# Reading the interface of a minibinder for an Acholeplasma Smr domain-containing protein

Target, an Smr domain-containing protein from Acholeplasma: MIRVIDVHDMDLFESTKLIRSLIEEKSKGILVIIHGYGSTSNQFKKLTEIRNIGRSRVKKGQLVISISGPELNDPLHRIKFTSDELSKLNSYIVNSGVTIMKK

Starting minibinder: MLQDFVGRRISRADMEQGKRNFANEYLKLRRRKAKYPPGSPEARRISRAQRRLGRHYLAVDRRYLAQQAAEAAAQ

Here is the predicted structure of the unmutated complex.
């Protein structure tokens, strides 16, 4: 199951609180986080923190993988997803304002 | 090359086996590369082999996804 979560217009605190809660839900699946790629200082802080949350939760074993949209084009990342998932995610490869998290 | 499906339909089982084969071969190369200093000629050759392996896998992956899309459109 793929859920698309748009936090582009949310502030840093609201965004990160929501993302942490979504990661902690019991359900498996993919979170596509649309946050913007940091054309402003505020957007860059949001991107940076969301990327940090993803890396930390992978290290804790709560996520299988956390990558930017463009990183989905790396074969080592693609093998973490089923073909059905990839067909739905491929359009995000051009979008560095997206983080893809697999629970 | 993981699998060569020129002119053939790729089954889901073939695709899953190709994924396993890619992962296994990539890890073998990574272990071999670790025996050499970073940036050495040997490490660079292995890195090129890893990239070639990845490109071959991506070509198969893209072809499989296009096949699945075409089959869905024909139904």
């Amino acid at each position: 199951m793929i859920r698309v979560i748009d936090v582009h217009d949310m502030d840093l605190f609201e965004s990160t609180k929501l993302i942490r809660s979504l990661i902690e839900e019991k359900s498996k699946g993919i979170l596509v986080i649309i946050h913007g790629y940091g054309s402003t200082s505020n957007q860059f802080k949001k991107l940076t923190e969301i990327r940090n949350i993803g890396r930390s939760r992978v290290k804790k074993g709560q996520l299988v993988i956390s990558i930017s949209g463009p990183e989905l084009n790396d074969p080592l990342h693609r093998i973490k997803f089923t073909s059905d998932e990839l067909s739905k995610l491929n359009s995000y490869i051009v979008n560095s304002g997206v983080t893809i998290m697999k629970k | 090359m993981l699998q060569d499906f020129v002119g053939r339909r790729i089954s889901r089982a073939d695709m899953e086996q190709g994924k396993r084969n890619f992962a296994n071969e990539y890890l073998k190369l990574r272990r071999r590369k670790a025996k050499y200093p970073p940036g050495s000629p040997e490490a660079r050759r292995i890195s090129r082999a890893q990239r070639r392996l990845g490109r071959h896998y991506l070509a198969v992956d893209r072809r499989y996804l296009a096949q699945q899309a075409a089959e869905a459109a024909a139904q």

The site is a mostly helical stretch of the target, where Pro75, Leu76 and Ile79 form a hydrophobic patch beside the charged Arg78. A short loop containing Phe81 then leads to the target's Ser83 and Leu86. The binder meets this surface with two helices.

All structures here are computed, and each verdict comes from a prediction about the interface rather than a measured affinity. Below, residues belong to the binder unless marked as the target's.

## The hydrophobic patch and its charged neighbor

Step 1. Is the Tyr26 to Phe variant predicted to bind the target more strongly?

Result: No, it is predicted to bind more weakly. Tyr26, on the first helix, rests against target Leu76. Phe keeps the ring and loses only the hydroxyl, yet no reliable binding arrangement emerges in this background. The original contact does not explain why.

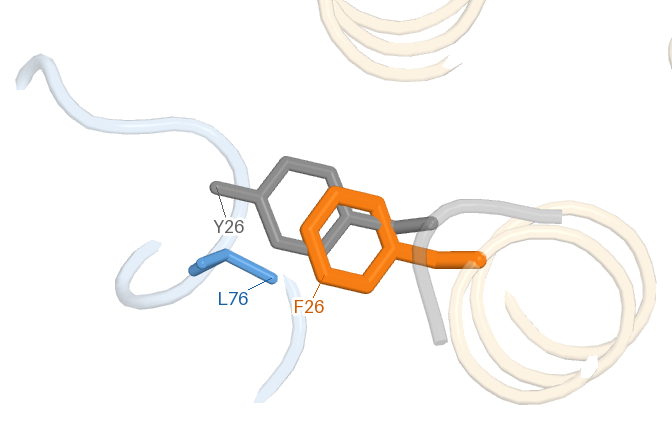
Tyr26 to Phe beside target Leu76, with the old side chain gray, the new one orange and target residues blue. In every panel, a dashed line is a polar contact in that particular model; the description keeps to bonds found in a majority of the models.

Step 2. Suppose someone changes Phe22 to Lys. Would that be an upgrade for binding?

Result: No, a large predicted downgrade. Phe22 reaches from the first helix to target Pro75, Leu76 and Ile79. The Lys variant cannot be placed with confidence, probably because a flexible, charged chain covers this nonpolar patch poorly.

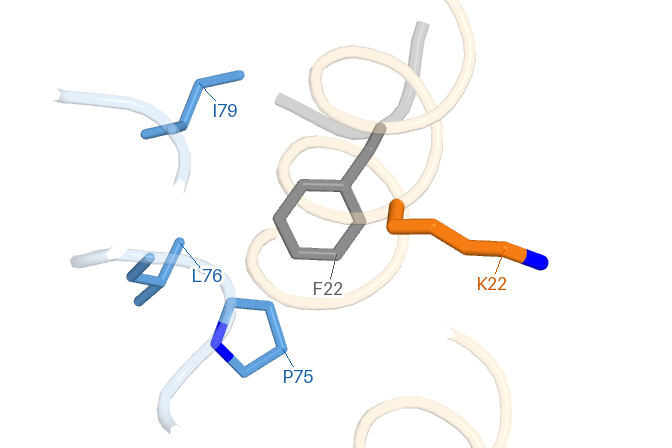
Phe22 to Lys, with target Pro75, Leu76 and Ile79.

Step 3. Is Tyr26 to Leu with Tyr57 to Trp an improvement or a regression over the best design so far?

Result: A predicted regression. Tyr26 touches target Leu76, while Tyr57, on the second helix, touches target Ile79. With one ring removed and the other enlarged, the binder's placement becomes uncertain. Either change of shape could be responsible.

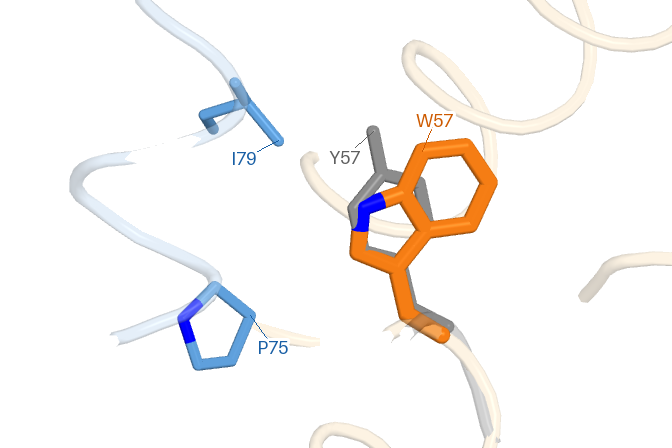
Tyr57 to Trp, overlaid on the earlier pose, with target Pro75 and Ile79.

Step 4. Is Lys19 to Val with Phe22 to Ile bad news for binding?

Result: Yes, the prediction is very bad news. Lys19, on the first helix, lies against target Ile79 and hydrogen-bonds to the backbone of target Phe81. Val's side chain cannot make that bond, and Ile lacks Phe22's broad face. Either loss might explain why no dependable complex emerges.

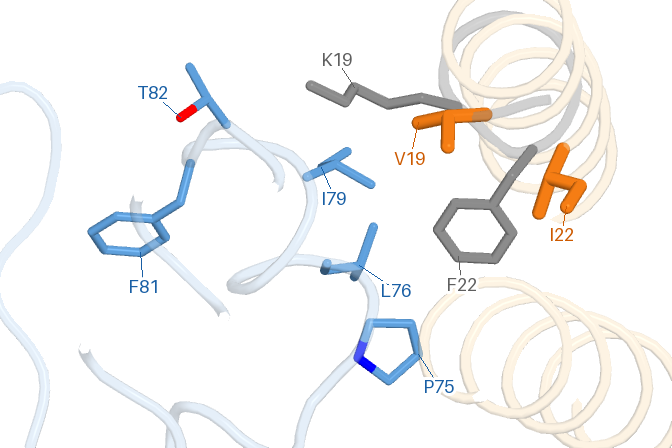
Lys19 to Val and Phe22 to Ile, overlaid on the earlier pose, with target Pro75, Leu76, Ile79 and Phe81.

Step 5. Which label fits Asp61 to Lys with Leu65 to Asn: beneficial, detrimental or neutral?

Result: Strongly detrimental, as modelled. On the second helix, Asp61 forms a salt bridge with target Arg78, and Leu65 meets target Ser83. The variant has no convincing fit. Lys may repel the arginine and polar Asn may pack less well, but the effects cannot be separated.

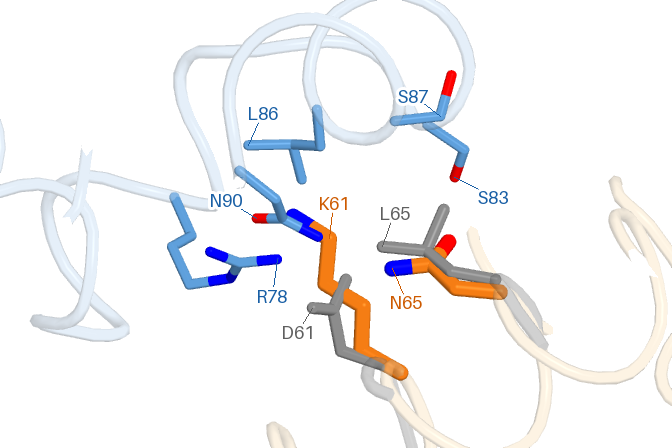
Asp61 to Lys and Leu65 to Asn, overlaid on the earlier pose, with target Arg78, Ser83 and Leu86.

## Along the first helix

Step 6. Is the Arg12 to Pro variant predicted to bind more strongly?

Result: Yes, it is predicted to bind much more strongly, and Pro12 is carried forward. Arg12 only grazes target Asp84, and Pro makes no lasting contact, so contacts do not explain the gain. Proline restricts the backbone and often suits the beginning of a helix, so it may steady this one.

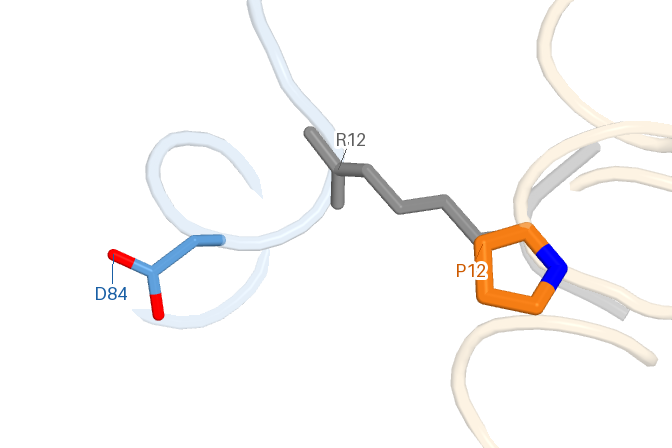
Arg12 to Pro, with target Asp84.

Step 7. Would changing Phe22 to Arg be an upgrade?

Result: No, a steep computed downgrade. The ring that covers target Pro75, Leu76 and Ile79 is gone, and the binder has no clear placement. Arg has a flat tip, but like Lys it is charged and flexible, which likely suits the patch poorly.

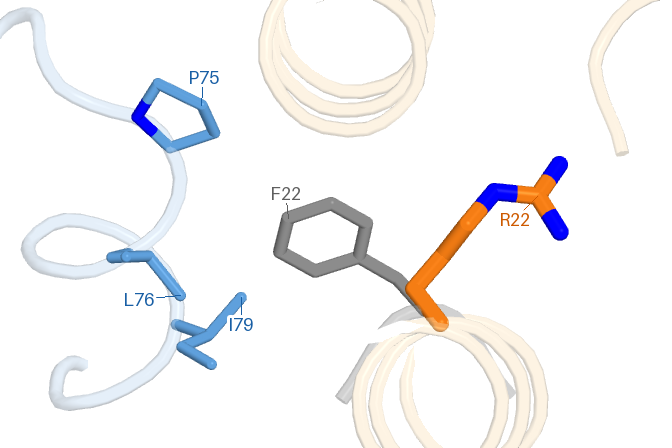
Phe22 to Arg, overlaid on the earlier pose, with target Pro75, Leu76 and Ile79.

Step 8. Is Lys19 to Met an improvement or a regression?

Result: Neither; it is predicted to perform on par, and Lys19 stays. Lys contacts target Ile79 and the backbone of target Phe81, whereas Met lies against target Tyr37, with the binder docked differently. Because the arrangement changes, the tie says little about the value of the original hydrogen bond.

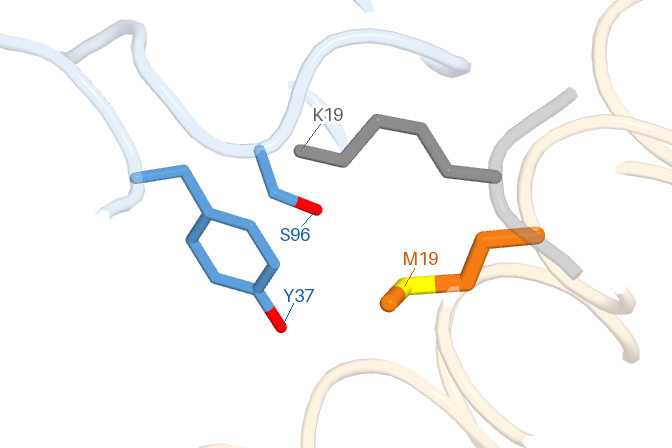
Lys19 to Met, with the old binder overlaid on the new pose near target Tyr37 and Ser96.

## Around the edges of the interface

Step 9. Is Ala59 to Arg with Arg62 to Ser bad news for binding?

Result: No, it is good news in the prediction, and both substitutions are kept. Neither of these second-helix positions holds a contact with the target, before or after. Moving a positive charge along the helix may help indirectly, but neither substitution can be credited alone.

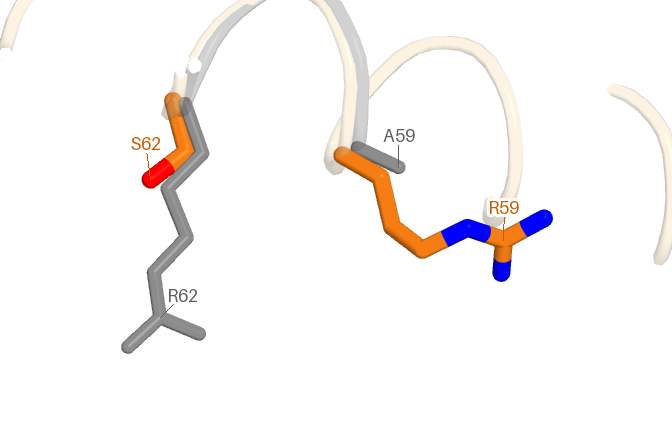
Ala59 to Arg and Arg62 to Ser, with no target residue close enough to draw.

Step 10. Is Tyr36 to His beneficial, detrimental or neutral?

Result: Neutral, as computed, so Tyr36 remains. This position lies in a binder loop, where neither ring consistently reaches the target. That probably explains why the exchange matters so little.

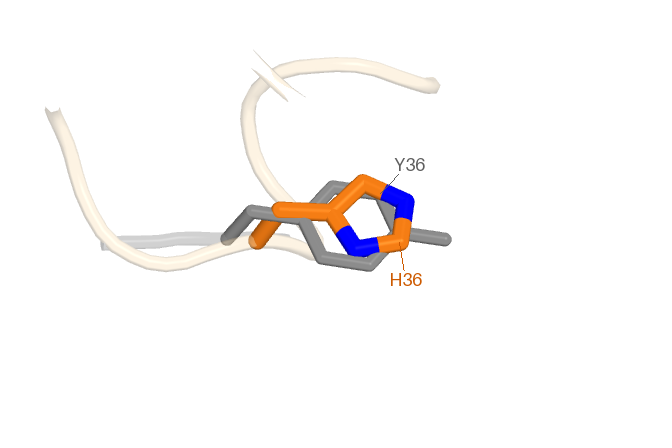
Tyr36 to His, with no target residue near enough to show.

Step 11. Is the Met15 to Phe variant expected to bind more strongly?

Result: Yes, its predicted binding is stronger, and Phe15 joins the best design so far. Met15, on the first helix, brushes target Ser83, while Phe has no persistent contact. Elsewhere, Tyr57 now reaches target Pro75 and Leu65 reaches target Leu86. The ring may act indirectly, adjusting how the helices sit.

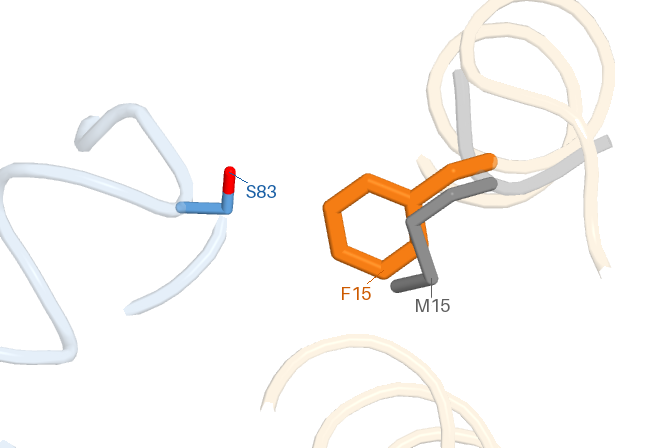
Met15 to Phe, with target Ser83.

## The salt bridge and the surrounding packing

Step 12. Suppose someone changes Asp61 to Gln. Would that be an upgrade?

Result: No, a major predicted downgrade. Gln can form hydrogen bonds but lacks the negative charge that pairs Asp61 with target Arg78. The variant has no reliable placement, which suggests that the charge matters.

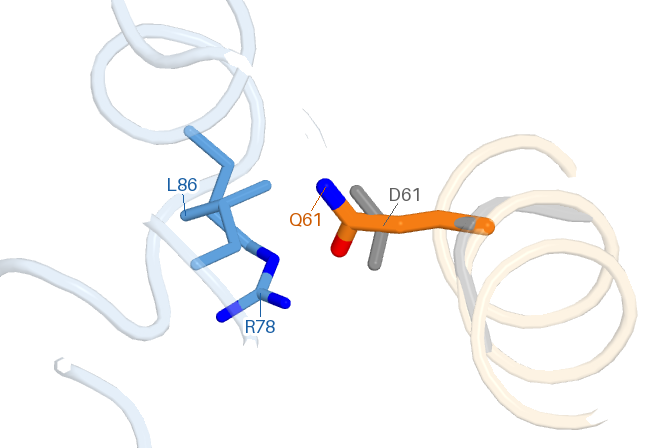
Asp61 to Gln, overlaid on the earlier pose, with target Arg78 and Leu86.

Step 13. Is Ala23 to Arg with Asp61 to Glu an improvement or a regression?

Result: Neither; modelled binding is about level, and the pair is not kept. Glu preserves the salt bridge and lies against target Arg78 and Leu86. On the first helix, Arg23 leans on target Ile79, which Ala scarcely reaches. However, Tyr57 loses target Pro75 and Leu65 loses target Leu86, so gains and losses may cancel.

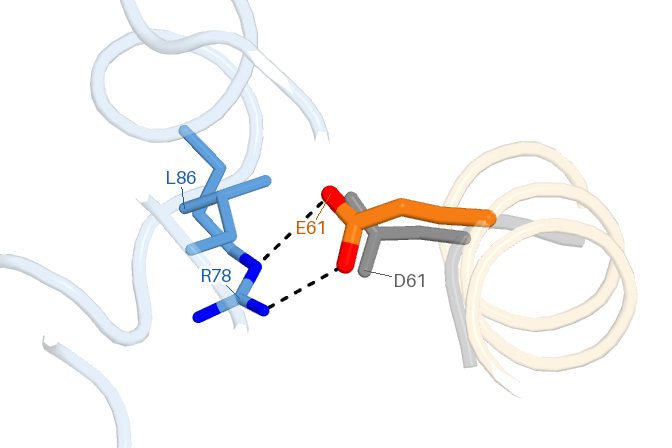
Asp61 to Glu, with target Arg78 and Leu86.

Step 14. Is Tyr26 to Phe bad news when made on the current best design?

Result: No, the prediction is neither good nor bad, and Tyr26 stays. Both rings rest on target Leu76, so the hydroxyl seems dispensable here. The same substitution is a setback in step 1, and the changes adopted since may make the interface more tolerant.

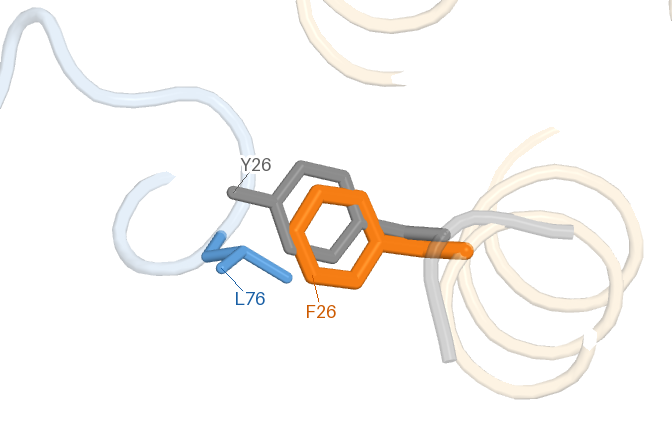
Tyr26 to Phe, with target Leu76.

Step 15. Which label fits Leu58 to Asn with Leu65 to Thr: beneficial, detrimental or neutral?

Result: Detrimental, by a wide predicted margin. Leu58 covers target Pro75, and Leu65 spans target Ser83 and Leu86. With both replaced by more polar residues, no trustworthy arrangement emerges. Lost hydrophobic packing along the second helix is a likely cause, though each position's share is unknown.

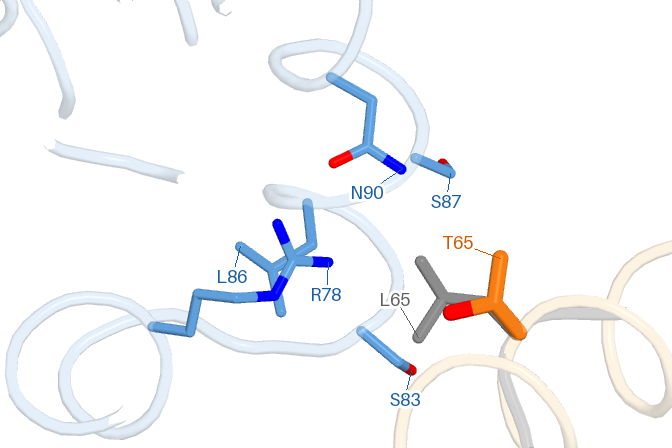
Leu65 to Thr, overlaid on the earlier pose, with target Arg78, Ser83 and Leu86.

## The center of the hydrophobic patch

Step 16. Is the Phe22 to Pro variant predicted to bind more strongly?

Result: No, it is predicted to bind far more weakly. The ring spanning target Pro75, Leu76 and Ile79 is lost, and the docking becomes uncertain. Proline offers much less surface and, in the middle of a helix, may also distort the backbone.

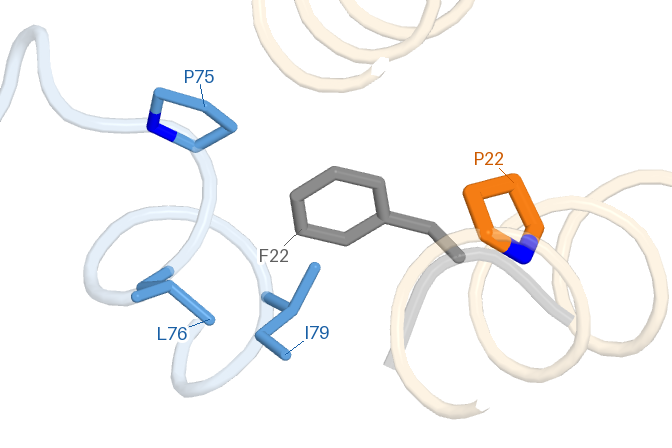
Phe22 to Pro, overlaid on the earlier pose, with target Pro75, Leu76 and Ile79.

Step 17. Would changing Phe22 to Leu be an upgrade?

Result: No, a large modelled downgrade. Leu is hydrophobic and favors helices, yet it gives no convincing fit against target Pro75, Leu76 and Ile79. Nonpolar character alone seems insufficient.

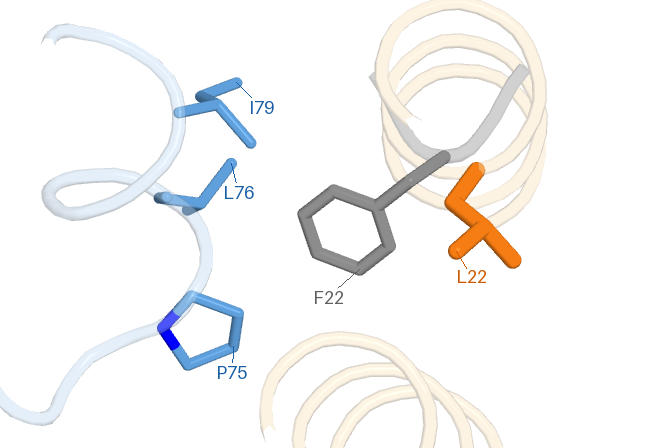
Phe22 to Leu, overlaid on the earlier pose, with target Pro75, Leu76 and Ile79.

Step 18. Is Phe22 to Met an improvement or a regression?

Result: A severe predicted regression. Met is long and nonpolar, but with it the binder no longer sits reliably on the patch. The broad, rigid face of Phe is probably what fits this surface.

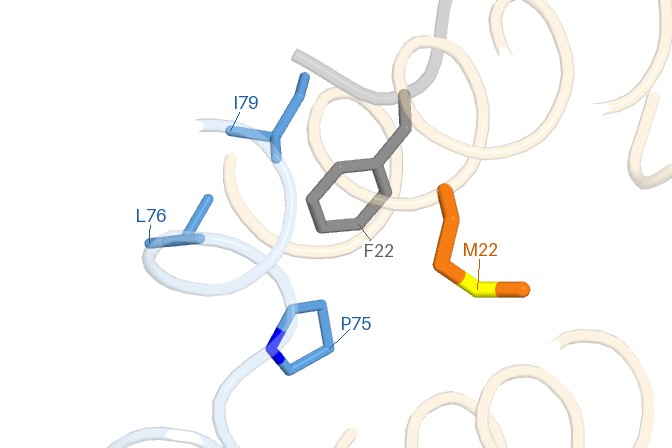
Phe22 to Met, with target Pro75, Leu76 and Ile79.

## The whole interface

The best design overall: MLQDFVGRRISPADFEQGKRNFANEYLKLRRRKAKYPPGSPEARRISRAQRRLGRHYLRVDSRYLAQQAAEAAAQ

It carries Arg12 to Pro, Met15 to Phe, Ala59 to Arg and Arg62 to Ser. Its interface is modelled with confidence, and its predicted binding is far better than the starting design's, although none of these new side chains steadily touches the target.

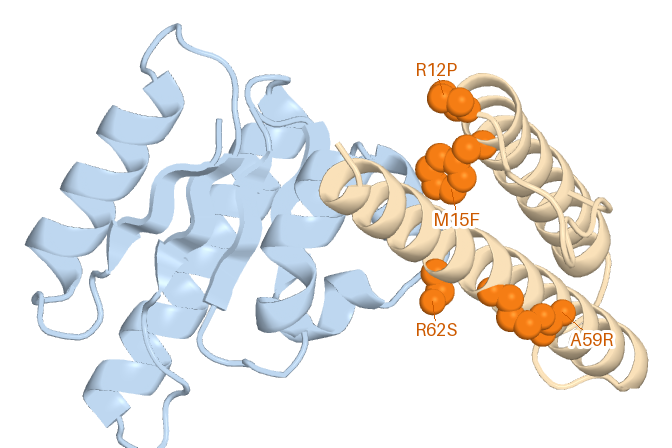
The final complex, with the target pale blue, the binder pale orange and side chains that differ from the start as orange spheres.

The predictions favor Phe22 over the target's Pro75, Leu76 and Ile79, surrounded by the rings of Tyr26 and Tyr57 and the nonpolar Leu58. Phe can stand in at position 26, but only in the later of the two backgrounds tried. They also favor a negative charge at position 61 facing target Arg78: Asp, or Glu, which is tested only alongside Arg23. Lys19 bonds to the backbone of target Phe81, though Met ties with it in a different arrangement. Tyr64 and Leu65 cover target Ser83, and Leu65 also reaches target Leu86. Outside the direct contacts, Pro12, Phe15 and the Arg59 and Ser62 pair are preferred.

The predictions argue against charged, aliphatic or proline replacements for Phe22, against removing the negative charge at position 61, and against making Leu58 and Leu65 polar together.